# Single edits in a nanobody against a Burkholderiales cupin

The target is a cupin from Burkholderiales, possibly one domain of a longer protein: MALKHLAPGEMAHAGPLGDALPTTRTYTLVRTDDLQVFRLVLRAGVDLAEHSVPGAMVFHCIEGEVIFRAPGCNLRMRAGDLTHVGASTPHSVHAVTDMSALVTVLGHAPVSPPAPLKENNT
The starting nanobody, with both chains numbered sequentially from their first residue: QVQLQESGGGLVQAGGSLRLSCTASGRTDDIWVMGWFRQAPGKDREFVAAILWILGTTDNAGSVKGRFTISRDNAKNTVYLQMNSLKPEDTAVYYCAARDINSKRPAGAFDYWGQGTQVTVSS

The structures and effects here are all computed: each effect comes from a prediction model's rating of the interface, and no experiment has confirmed any of them.

1. Leu52 lies in CDR2 of the nanobody, where its greasy side chain packs against His51 of the target. What should happen with p.Leu52Asp, which puts a smaller, charged side chain there? The edit is expected to hurt badly, so the starting design remains the running best. The model no longer places the nanobody with any confidence, which leaves no new contacts to read. A likely reason is that Asp gives up the nonpolar surface that Leu offers at this spot.

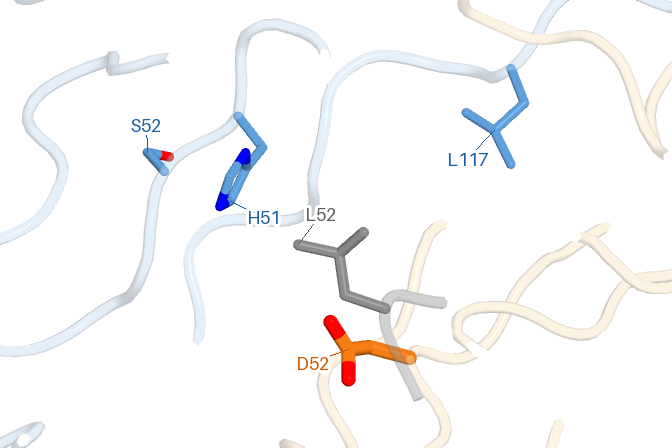
Close-up of p.Leu52Asp with target residues His51, Ser52 and Leu117; the old side chain is gray, the new one orange and the target's residues blue. Each close-up shows one of several predicted models, with close polar atoms joined by dashes; the text counts only contacts that most of the models share.

2. In CDR3, the side chain of Lys104 hydrogen-bonds to the backbone of target Ala44 and also packs on target Val46. Does p.Lys104Arg, which keeps the positive charge on a bulkier group, change the picture? Binding is predicted to stay about the same, and the edit is not carried forward. Arg104 keeps the hydrogen bond to the backbone of Ala44 but loses the packing on Val46. The shared charge and hydrogen-bonding ability probably account for the small difference.

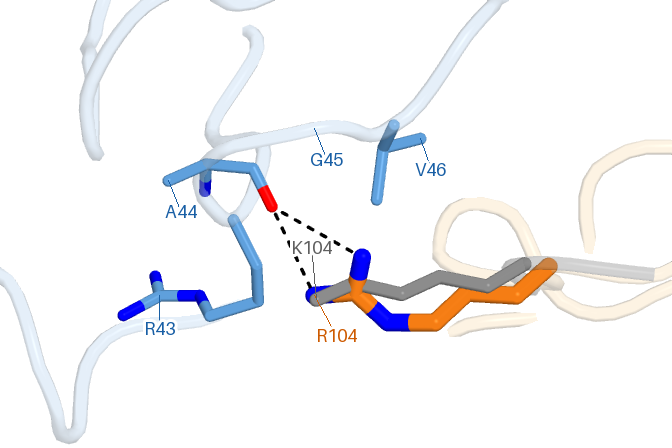
Close-up of p.Lys104Arg with target residues Arg43, Ala44, Gly45 and Val46.

3. Asp29, in CDR1, forms a salt bridge with Arg25 of the target. What does one more carbon in the side chain do, as in p.Asp29Glu? Very little, by the model's account: the edit is expected neither to help nor to hurt, and the running best stays as it was. Glu29 makes the same salt bridge with Arg25, although the pose shifts somewhat. Since both residues are acidic, either can presumably satisfy the positive charge.

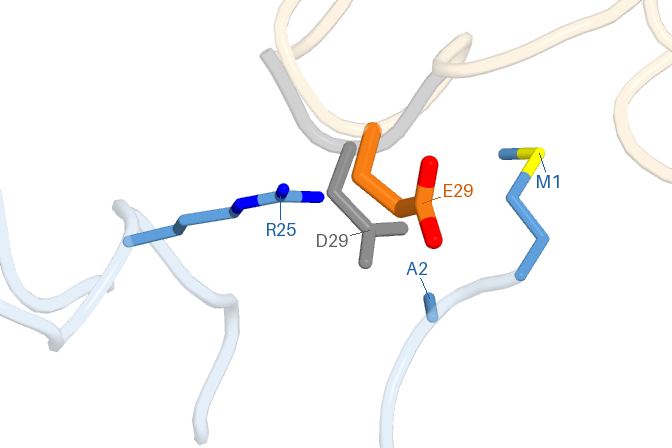
Close-up of p.Asp29Glu with target residues Met1, Ala2 and Arg25.

4. Asn102 sits in CDR3. Its side chain hydrogen-bonds to the backbone of target Arg43, and it packs on Arg43 and Val46. How does the design respond to p.Asn102Gln, which keeps the amide but lengthens the side chain? This edit is predicted to strengthen binding, and it becomes part of the running best. Gln102 hydrogen-bonds to the backbone of both Val41 and Arg43 and packs on Leu42 and Arg43, while the contact with Val46 is lost and the pose shifts. The extra length probably lets the same amide reach more of the target.

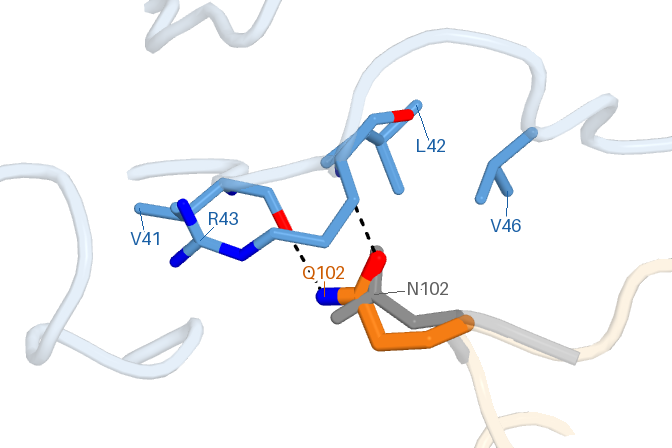
Close-up of p.Asn102Gln with target residues Val41, Leu42, Arg43 and Val46.

5. Gln102 now hydrogen-bonds to the backbone of target Val41 and Arg43 and packs on Leu42 and Arg43. With two target arginines, Arg25 and Arg43, in the neighborhood, what would a negative charge do in p.Gln102Asp? The edit is expected to hurt badly and is dropped. Asp102 does gain a salt bridge with Arg25, and it keeps its hydrogen bond to the backbone of Arg43 and its packing there. It loses Val41 and Leu42, however, and the pose shifts. The new charge pairing apparently does not make up for the missing neutral amide.

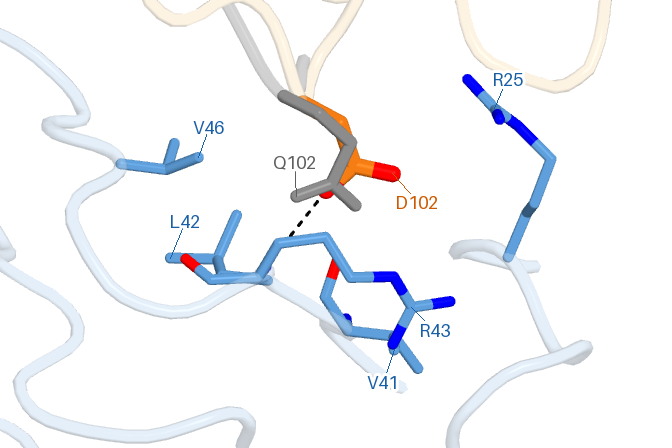
Close-up of p.Gln102Asp with target residues Arg25, Val41, Leu42, Arg43 and Val46.

6. Next door in CDR3, Ser103 only grazes target Val46 and Asp47. Is there room to gain from p.Ser103Asn, a larger polar side chain? The model says no: the edit is predicted to weaken binding, and the running best keeps Ser103. Asn103 makes the same marginal contacts as Ser did, but the pose shifts and the neighboring Gln102 no longer packs on target Leu42. The added bulk may disturb that neighbor, though the contacts alone cannot prove it.

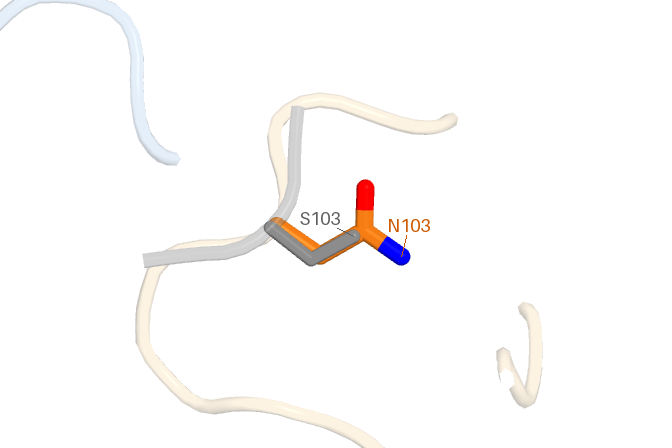
Close-up of p.Ser103Asn, with no target residue close enough to be drawn.

7. Arg99, also in CDR3, has just a light contact with Asp47 of the target. What follows from p.Arg99Ser, which removes both the length and the positive charge? Binding is predicted to weaken, so Arg99 stays. Ser99 has no lasting contact with the target; the pose shifts, and Ile101 of the nanobody picks up packing on target Leu48. That gain seems not to compensate. Losing a positive charge near the acidic Asp47 is a plausible cause, even though the original contact was slight.

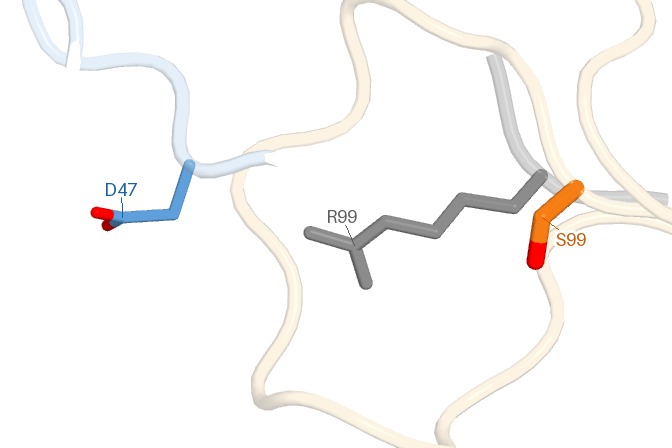
Close-up of p.Arg99Ser with target residue Asp47.

8. Thr58, in CDR2, has no lasting contact with the target in the running best. Would p.Thr58Ser, which trims away a methyl group, matter? It is expected to make no real difference, and the running best is unchanged. Ser58 comes into faint contact with target Pro113 and Pro114, the pose shifts, and Ile54 of the nanobody gains packing on target Thr26. Both residues are small and carry a hydroxyl, which fits so mild an effect.

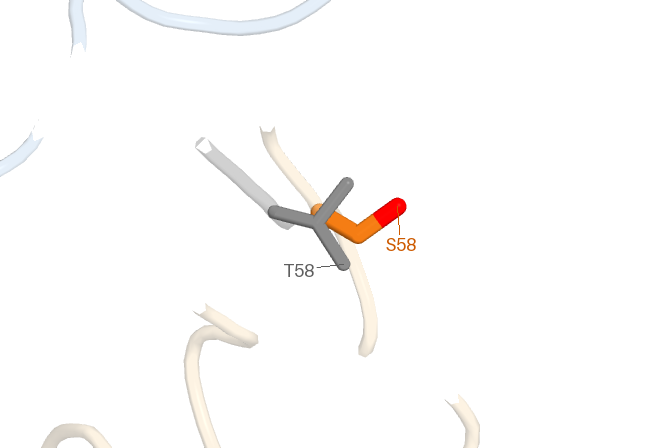
Close-up of p.Thr58Ser, with no target residue close enough to be drawn.

9. Asp30, in CDR1, packs on target Arg25 and forms a salt bridge with it. What is that charge worth, if p.Asp30Asn replaces it with a neutral amide of similar size? Hardly anything, according to the prediction: binding is expected to hold about level, and the edit is not kept. Asn30 still packs on Arg25 but has no salt bridge, and the pose shifts. The similar size, and the packing it preserves, may be why the lost charge costs so little.

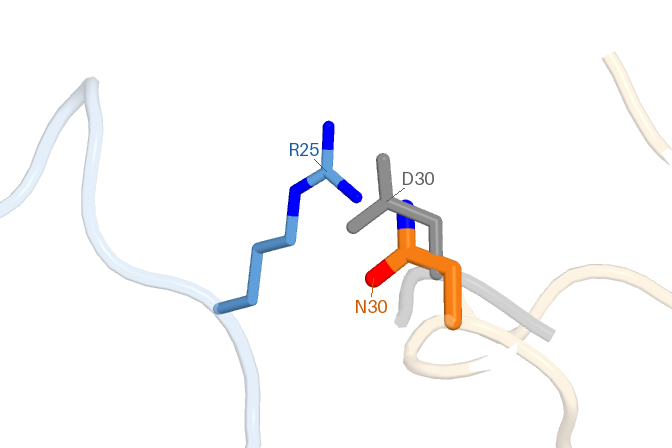
Close-up of p.Asp30Asn with target residue Arg25.

10. Back at Gln102 in CDR3, the side chain hydrogen-bonds to the backbone of target Val41 and Arg43 and packs on Leu42 and Arg43. Could a nonpolar residue, p.Gln102Val, do the job through packing alone? The edit is predicted to weaken binding greatly, and Gln102 is retained. The model cannot settle on a placement for this variant, so there are no reliable new contacts. Val has no polar group in its side chain to replace the amide's hydrogen bonds, which is the likeliest explanation.

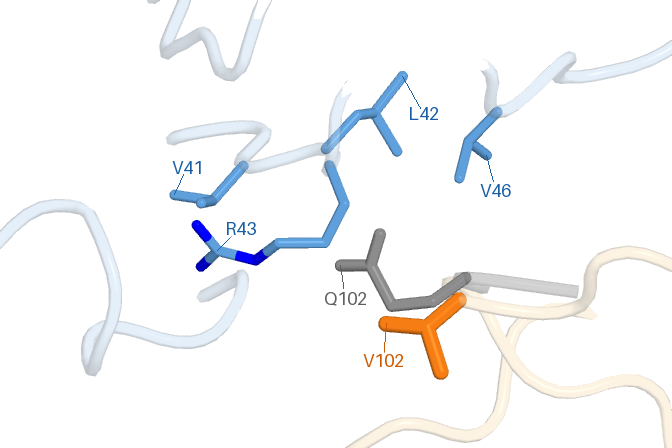
Close-up of p.Gln102Val, the variant laid onto the earlier design's pose, with target residues Val41, Leu42, Arg43 and Val46.

11. Thr57, in CDR2, uses its side chain to hydrogen-bond to the backbone of target Ser52. What is the result of p.Thr57Pro, which gives up that bond for a nonpolar ring? The edit is expected to help, and it joins p.Asn102Gln in the running best. Pro57 packs on target Val53 in place of the hydrogen bond to Ser52. A greasy side chain beside a greasy Val is a sensible match, and here it seems to be worth more than the polar contact.

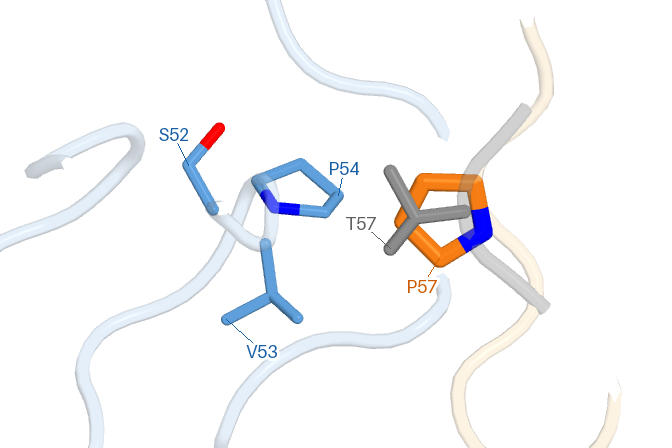
Close-up of p.Thr57Pro with target residues Ser52, Val53 and Pro54.

12. Leu55, in CDR2, packs on target Phe38 and Val53. How would the design take p.Leu55Lys, a longer side chain with a positive charge at its end? It is predicted to strengthen binding, and the edit is carried forward. Lys55 packs on Phe38, His51, Val53 and Val105 and hydrogen-bonds to His51 and His91. The pose shifts: Gly56 gains backbone hydrogen bonds to Arg31 and Gln36, while Asp30 loses packing on Arg25, Ile54 on Phe38 and Pro57 on Val53. Lys probably suits this mixed surface because it pairs a long nonpolar stem with a polar tip.

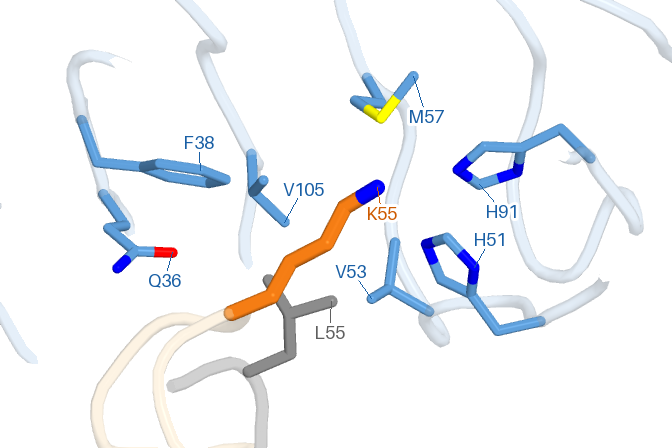
Close-up of p.Leu55Lys with target residues Gln36, Phe38, His51, Val53, Met57, His91 and Val105.

13. Ala109, near the end of CDR3, lightly meets target Asn120 and Thr122. Does a little more nonpolar bulk, p.Ala109Val, improve on that? Binding is predicted to be much the same, so Ala109 stays. Val109 touches only Thr122, and lightly. Elsewhere in the nanobody, Thr58 gains packing on target Arg31 and Phe110 gains packing on Thr122. These additions do not translate into a predicted benefit, and the contacts do not show why.

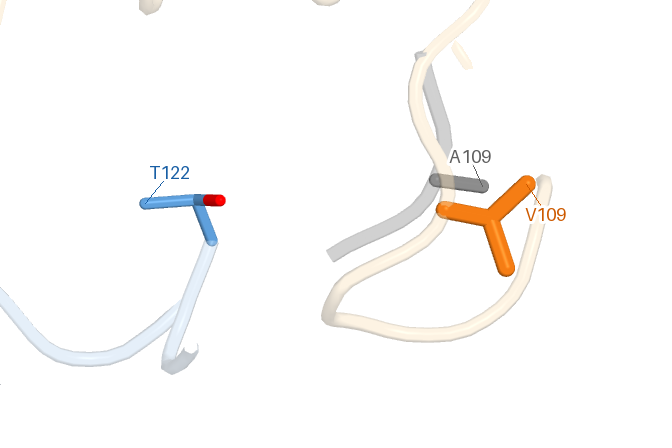
Close-up of p.Ala109Val with target residue Thr122.

14. Ile54, in CDR2, makes hydrogen bonds from its backbone to target Arg31 and Gln36. What happens with p.Ile54Thr, which changes only the side chain, to one that is smaller and more polar? The edit is expected to hurt badly, and the running best keeps Ile54. No trustworthy placement emerges for the variant. The listed contacts do not fully explain this, because the hydrogen bonds come from the backbone, which Thr also has. The loss of nonpolar bulk may be part of the answer.

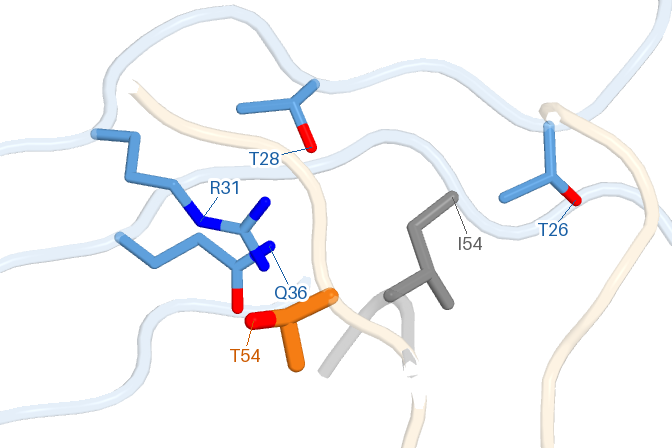
Close-up of p.Ile54Thr, the variant laid onto the earlier design's pose, with target residues Thr26, Thr28, Arg31 and Gln36.

15. Leu52, in CDR2, now packs on both His51 and Leu117 of the target. Can p.Leu52Asn, polar but uncharged and close to Leu in size, take its place? Binding is predicted to weaken greatly, and the edit is rejected. As with Asp at this position, the model finds no pose it can stand behind. Because Asn carries no charge, charge alone cannot be the problem; the loss of a nonpolar side chain accounts for both variants.

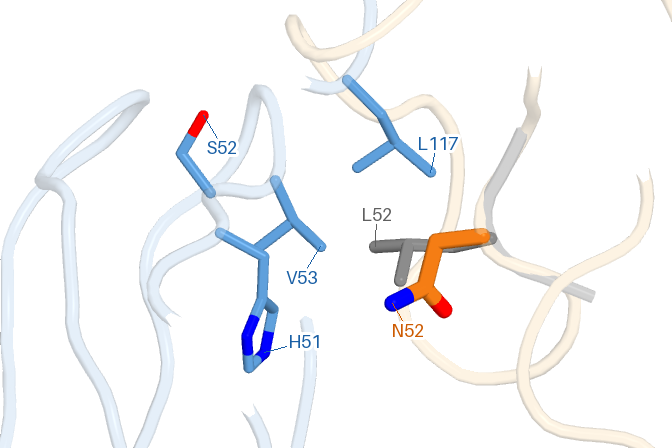
Close-up of p.Leu52Asn, the variant laid onto the earlier design's pose, with target residues His51, Ser52, Val53 and Leu117.

The overall best is therefore the starting nanobody with p.Asn102Gln/p.Thr57Pro/p.Leu55Lys, and it is predicted to bind far more strongly than the start. Its sequence is: QVQLQESGGGLVQAGGSLRLSCTASGRTDDIWVMGWFRQAPGKDREFVAAILWIKGPTDNAGSVKGRFTISRDNAKNTVYLQMNSLKPEDTAVYYCAARDIQSKRPAGAFDYWGQGTQVTVSS

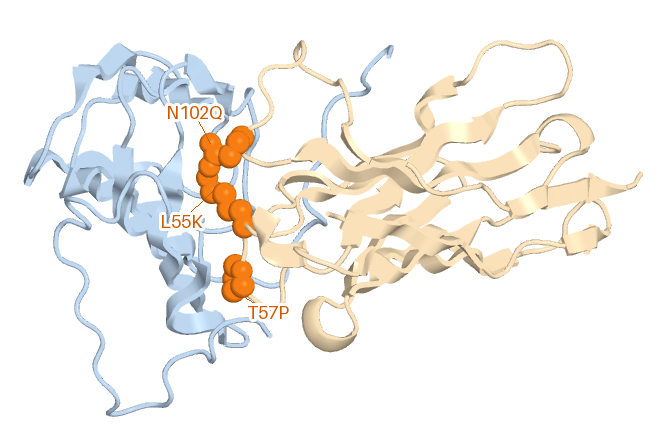
The whole final complex, with the target in pale blue, the nanobody in pale orange and the side chains that differ from the start as orange spheres.

What does this target want from a binder? The predictions favor a CDR2 that is largely nonpolar, with one well-placed exception. Position 52 needs a greasy side chain against His51 and Leu117, since both Asp and Asn fail there. Position 54 favors Ile over Thr, for reasons only partly clear. Position 57 does better with Pro than with Thr, and position 55 prefers Lys, which can pack on Phe38 and Val53 while hydrogen-bonding to His51 and His91.

In CDR3, position 102 calls for a long, neutral amide that can hydrogen-bond to the backbone of Val41 and Arg43. Gln is preferred to Asn, and Asp and Val are both poor choices. Ser103 is best left small, and Arg99 is best kept. Position 104 accepts either Lys or Arg, both positively charged.

Around Arg25, an acidic residue is reasonable but the exact choice matters less: Glu serves as well as Asp at position 29, and Asn does about as well as Asp at position 30. Positions 58 and 109 also tolerate the small changes tried. The main things to avoid are polar replacements at 52 and the loss of the amide at 102, even when a new salt bridge looks attractive. Each of these lessons rests on one to three predicted variants, and several came with a shifted pose, so they are best treated as hypotheses to test.